# Fitting a nanobody to the helices of FlgC

How can a nanobody's loops cover a helical surface where greasy side chains lie beside polar and charged ones? Burying the first kind is favorable, but burying the second costs energy unless they find partners. That was the problem posed by FlgC, a flagellar basal-body rod protein from Acidithiobacillus.

Target sequence: MRVCAMSIINALSVTGAAMSAQNARLGAVVSNLANANSVTSSTGTPYKAREVVFEAVPDGTASGGIPLESVRVAGVVQSQAPSPLLYEPGNPLANKAGYVRGSNVNPIESMVDMLSASRAYQDDVTAANVLKTIAIKTLSL

Starting nanobody: QVQLQESGGGLVQAGGSLRLSCAASGSISDDVIWTWYRQAPGKQREWVATMVLIGITFYASSVEGRFTLSRDNAKNTVYLQMNSLKPEDTAVYYCNLFVDGREYWGQGTQVTVSS

The two are predicted to dock like this:
Amino acid sequence: MRVCAMSIINALSVTGAAMSAQNARLGAVVSNLANANSVTSSTGTPYKAREVVFEAVPDGTASGGIPLESVRVAGVVQSQAPSPLLYEPGNPLANKAGYVRGSNVNPIESMVDMLSASRAYQDDVTAANVLKTIAIKTLSL
Amino acid sequence: QVQLQESGGGLVQAGGSLRLSCAASGSISDDVIWTWYRQAPGKQREWVATMVLIGITFYASSVEGRFTLSRDNAKNTVYLQMNSLKPEDTAVYYCNLFVDGREYWGQGTQVTVSS
């Protein structure tokens, strides 16, 4: 049953890569949430929302010769959405007109991204646990 | 329509503990995000902690290890257990719920930590 065990190990590798990619995505979303309310001077550089870019890469072959793909982080980019000017005249960073510059984090988009990444992560954890159970059962013959 | 009811705030000595509650009215789906924010006088509102779905949790670095989120799904309630409280934790704490593409906010509950 070495062939079955090697196929399970390949499936675990694809699942592990997906979990790592979604964990990177969650890290970016948490950073965005933690910095969503940050401000800087009106001429300063505010926090820019971070977005993880993924790429599909080959990771073995399924039964019947169909290529398996895993997911890898290609990079982290900053959102180019405009950063707002906020009226906070009591803020030490405010200009003479009373303005500071806020982050371009969109809270609704951040919540949507957080749900999506969390569901993908939980699905991958579930798949890994099923594959582990099958591997243990196969090895105990 | 969802309404949030916060409770558990109050005055406590430094090093003490409080547990905040946020209860949601009605039936809500499991596709939810619960978030606690806080705002001290003269400061910007600050993210504290988030629970996604049925139990994935994240904490701000300033509270990690001291604050714990938990959930009673049967009561549609999330709790924030706050231990080893510091005067810097003094703020109005707000509960936020994201469900069905919409945000809902509680009224806020005052937490005051005396030295």

All structures and effects here were computed, and none was confirmed by experiment. Numbering runs sequentially along each chain, not by an antibody scheme. Substitutions are always in the nanobody, and each mutant was built on and compared with the baseline, the best design up to that point.

## T35→S and I54→F

T35 in CDR1 grazed the target's M111, and I54 in CDR2 grazed its Q122. Predicted binding was impaired, and the mutant had no reliable pose. Either the lost methyl group or the bulky new ring could have been responsible.

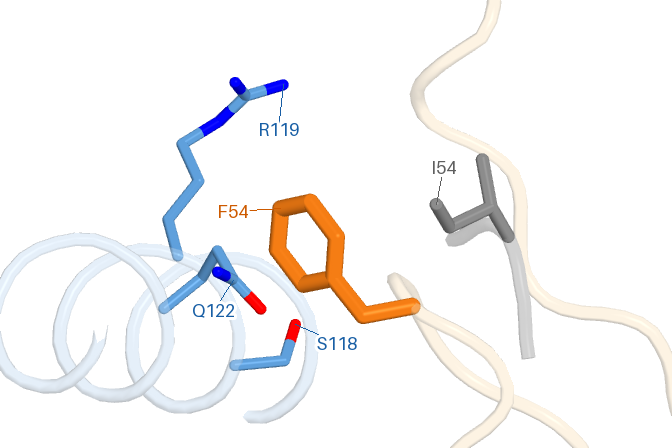
I54→F near target S118, R119 and Q122, with the old side chain gray, the new one orange and target residues blue. These views use one predicted model apiece and draw its polar contacts as dashes; the discussion ignores those that don't recur across predictions.

## F98→Y

F98 in CDR3 lay against the target's I108, M111, V112 and L115. My read was a large loss in predicted affinity. No convincing complex emerged. Tyrosine adds only a hydroxyl, which probably found neither room nor a hydrogen-bond partner in this nonpolar patch.

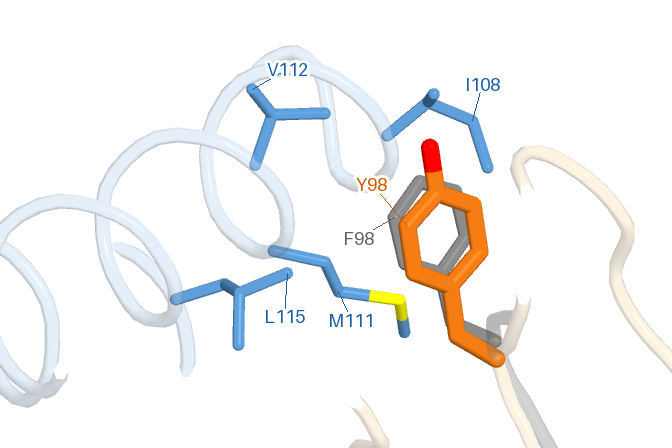
F98→Y among target I108, M111, V112 and L115.

## D31→T

D31 in CDR1 formed a salt bridge with the target's R119. The prediction placed this mutant far below the baseline. Its pose was uncertain, but neutral threonine cannot balance arginine's charge, a likely reason for the drop.

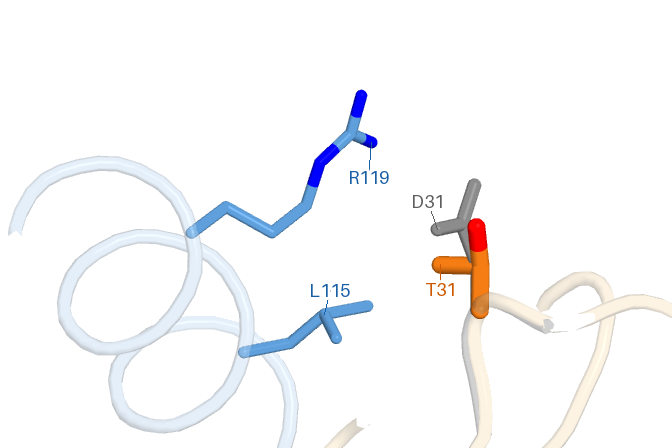
D31→T beside target L115 and R119.

## I56→Y

I56 in CDR2 rested on the target's S118 and Q122. The modelled interaction suffered. No dependable pose was found; a rigid ring may have been too large against this helix.

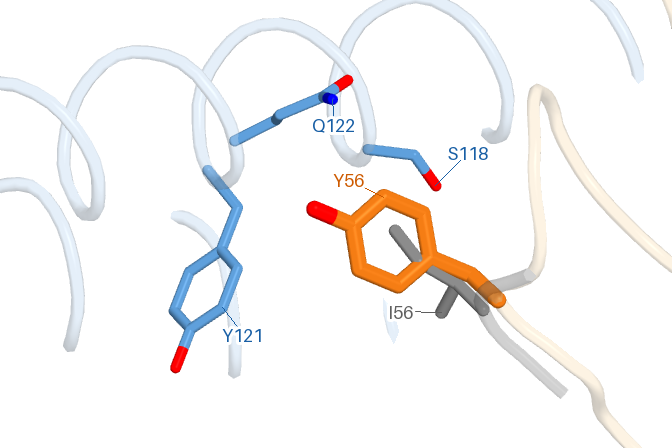
I56→Y near target S118, Y121 and Q122.

## I56→L and G101→I

I56 still met the target's S118 and Q122, while G101 in CDR3 had no lasting contact. Predicted binding improved, and both substitutions were carried forward. L56 kept target S118 and traded Q122 for Y121, and I101 brushed target I108. Either leucine's different branching or the added nonpolar surface at 101 might have helped.

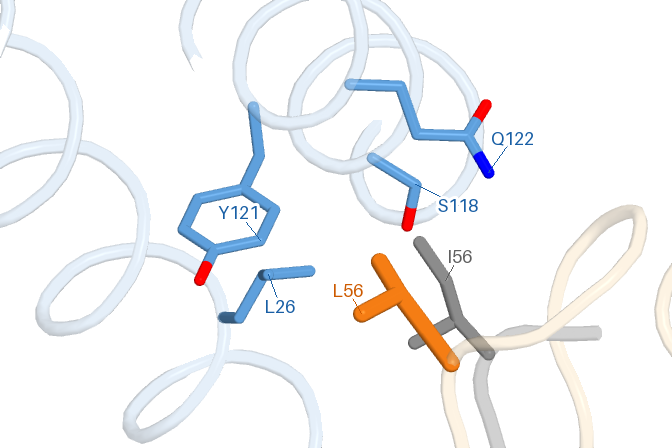
I56→L with target L26, S118, Y121 and Q122.

## D31→W and I101→V

D31 paired with the target's R119, and I101 lightly touched its I108. I read the prediction as a steep loss in affinity. The mutant lacked a credible pose. Replacing the acid with a bulky neutral ring was the likelier cause, given D31→T, although I101→V was not tested alone.

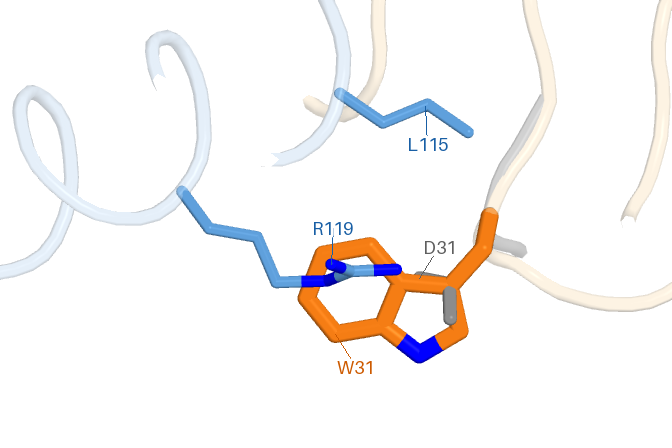
D31→W near target L115 and R119, with the mutant laid onto the earlier design's pose.

## G55→N and V99→Q

Neither G55 in CDR2 nor V99 in CDR3 touched the target consistently. The mutant was predicted to surpass the baseline, and replaced it. N55 just reached target Q122, while Q99 made no regular contact. So little changed at the interface that the contacts did not explain the gain.

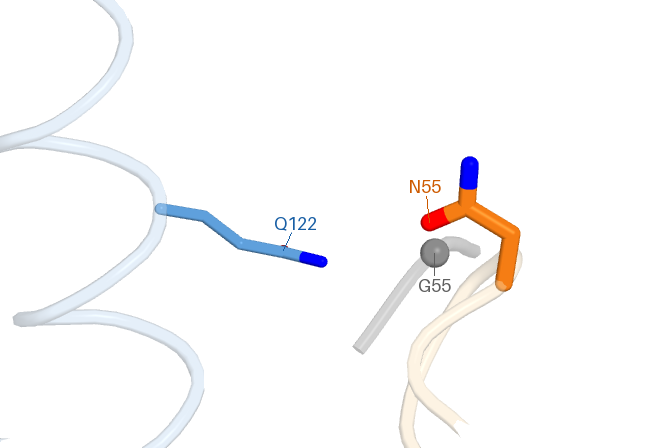
G55→N beside target Q122.

## I33→R and F58→R

I33 in CDR1 sat against the target's M111, M114 and L115, and F58 in CDR2 covered its L26 and V30. The computed interaction suffered badly, and no trustworthy pose remained. Both substitutions aimed a positive charge at nonpolar surface, where shedding water was presumably costly.

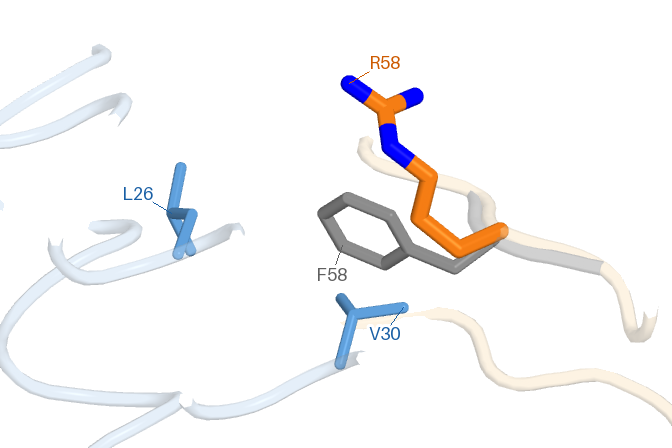
F58→R by target L26 and V30, with the mutant superimposed on the earlier design's pose.

## D31→N

D31 supplied the negative partner for the target's R119. Predicted binding was impaired, though less severely than with threonine. N31 hydrogen-bonded to target R119 and leaned on L115. Since asparagine has nearly aspartate's shape, this suggested that the charge itself mattered and a neutral hydrogen bond only partly replaced it.

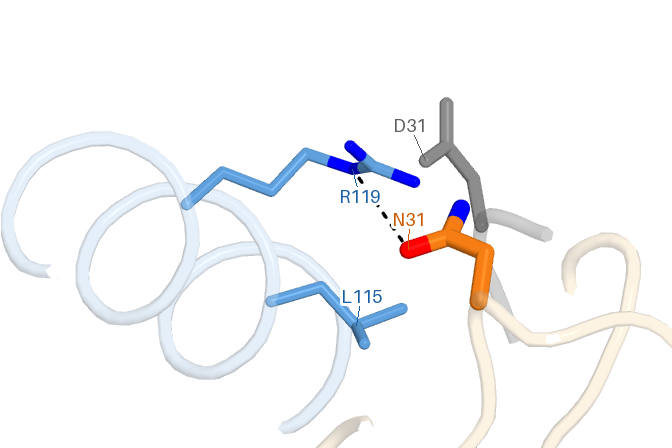
D31→N with target L115 and R119.

## V52→Y and F98→M

V52 in CDR2 nestled against the target's M114, L115 and S118, and F98 covered its I108, M111, V112 and L115. My read was a major fall in predicted affinity. The complex was not modelled with confidence. Tyrosine may have crowded the helix, or flexible methionine may have been a poor stand-in for a flat ring.

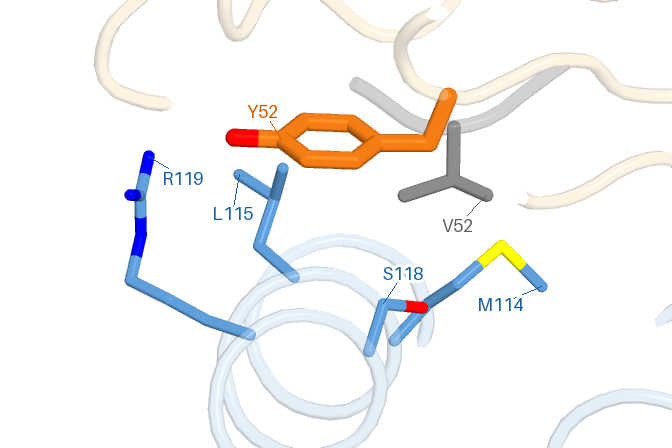
V52→Y near target M114, L115, S118 and R119, with the mutant overlaid on the earlier design's pose.

## D31→G and I33→V

D31 held the salt bridge to target R119, and I33 contacted target M111, M114 and L115. The prediction put this mutant far beneath the baseline. G31 only skimmed target L115 and R119, V33 lost target M114, and the nanobody's L53 no longer packed against L115. The missing salt bridge was the chief suspect, though the pair could not be separated.

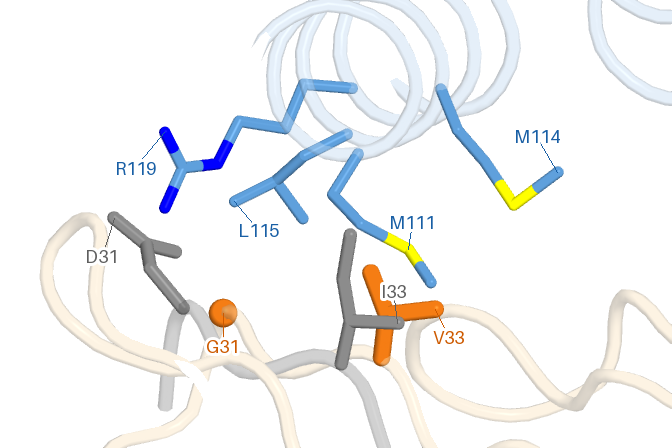
D31→G and I33→V with target M111, M114, L115 and R119.

## F98→V

F98 spanned the target's I108, M111, V112 and L115. The predicted interaction suffered heavily, with no well-defined pose. Valine is nonpolar but probably too small to cover the patch. Together with the tyrosine result, this suggested that both size and a wholly nonpolar ring mattered.

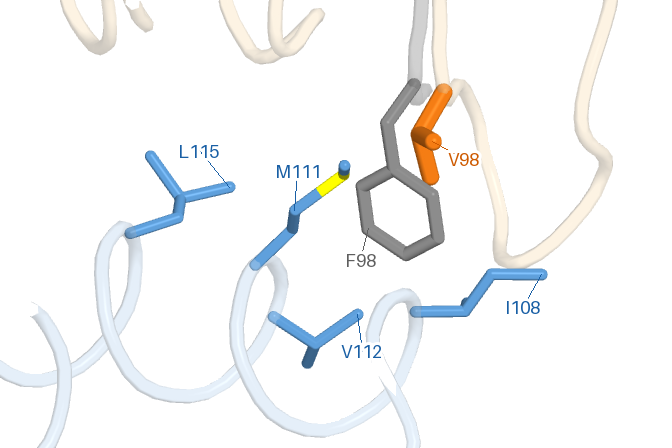
F98→V facing target I108, M111, V112 and L115.

## E103→F

E103 in CDR3 lay against the target's I108. Predicted binding improved, and this mutant became the baseline. F103 reached target P107 and M111 as well as I108. The gain plausibly came from exchanging an acid beside greasy surface for a ring that could bury more of it.

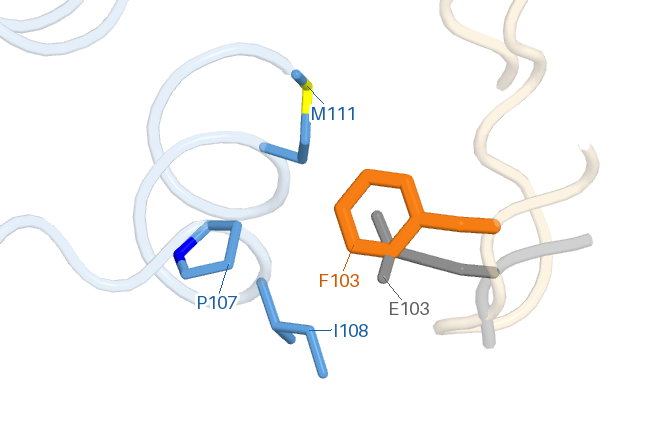
E103→F with target P107, I108 and M111.

## I33→R and L53→K

I33 faced the target's M111, M114 and L115, and L53 in CDR2 lay along its L115, S118 and R119. My read was a sharp drop in predicted affinity. No pose could be trusted. Arginine again brought charge to a nonpolar patch, and lysine may have been repelled by target R119; neither was tried alone.

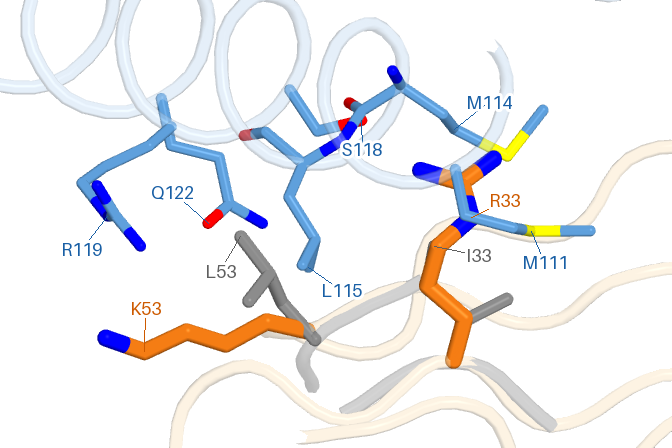
I33→R and L53→K near target M111, M114, L115, S118, R119 and Q122, with the mutant laid onto the earlier design's pose.

## I33→A and V52→A

I33 met the target's M111, M114 and L115, and V52 met its M114, L115 and S118. The prediction placed this mutant about level with the baseline, which stayed in place. A33 barely reached target M111 and L115, and A52 kept only M114. The thinner contacts did not explain the unchanged result, but bulk at these positions appeared dispensable, at least with F103 present.

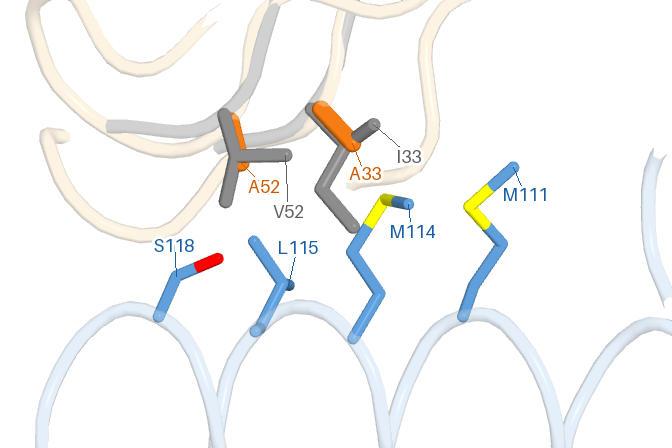
I33→A and V52→A with target M111, M114, L115 and S118.

## The best design

The best design carried G55→N, I56→L, V99→Q, G101→I and E103→F. Its predicted binding was far better than that of the starting nanobody, and its interface was modelled with moderate confidence.

Final nanobody: QVQLQESGGGLVQAGGSLRLSCAASGSISDDVIWTWYRQAPGKQREWVATMVLINLTFYASSVEGRFTLSRDNAKNTVYLQMNSLKPEDTAVYYCNLFQDIRFYWGQGTQVTVSS

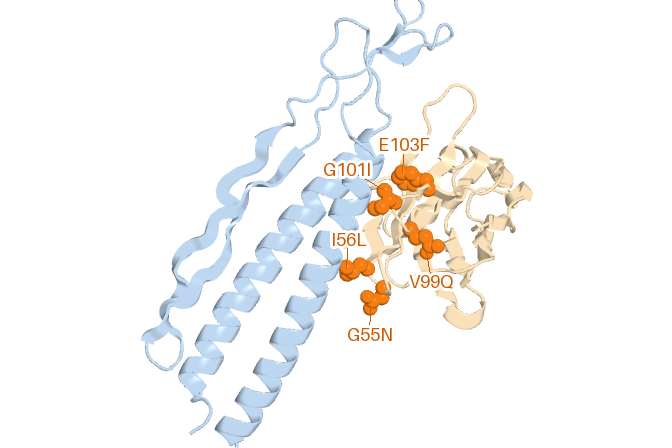
The whole final complex, with the target pale blue, the nanobody pale orange and the side chains that differ from the start shown as orange spheres.

## What FlgC wants from a binder

The predictions favored nonpolar cover for the target's helical surface from P107 to L115, with an acid at its edge to meet R119. In the nanobody, that meant aspartate at 31 and phenylalanine at 98, where every replacement tried came with a loss, and a second phenylalanine at 103. Leucine at 56 and isoleucine at 101 helped as a pair, as did asparagine at 55 and glutamine at 99. Positions 33 and 52 accepted small nonpolar side chains.

The nanobody's L53 stayed against target L115, S118 and R119, while F58 and the framework's W47 covered the target helix bearing L26, V30, L33 and A34. None of these three was tested alone.

The predictions disfavored removing the charge at 31, shrinking the ring at 98 or giving it a hydroxyl, and placing tyrosine at 56. Paired substitutions also cautioned, less conclusively, against rings at 52 and 54 and against positive charges at 33, 53 and 58.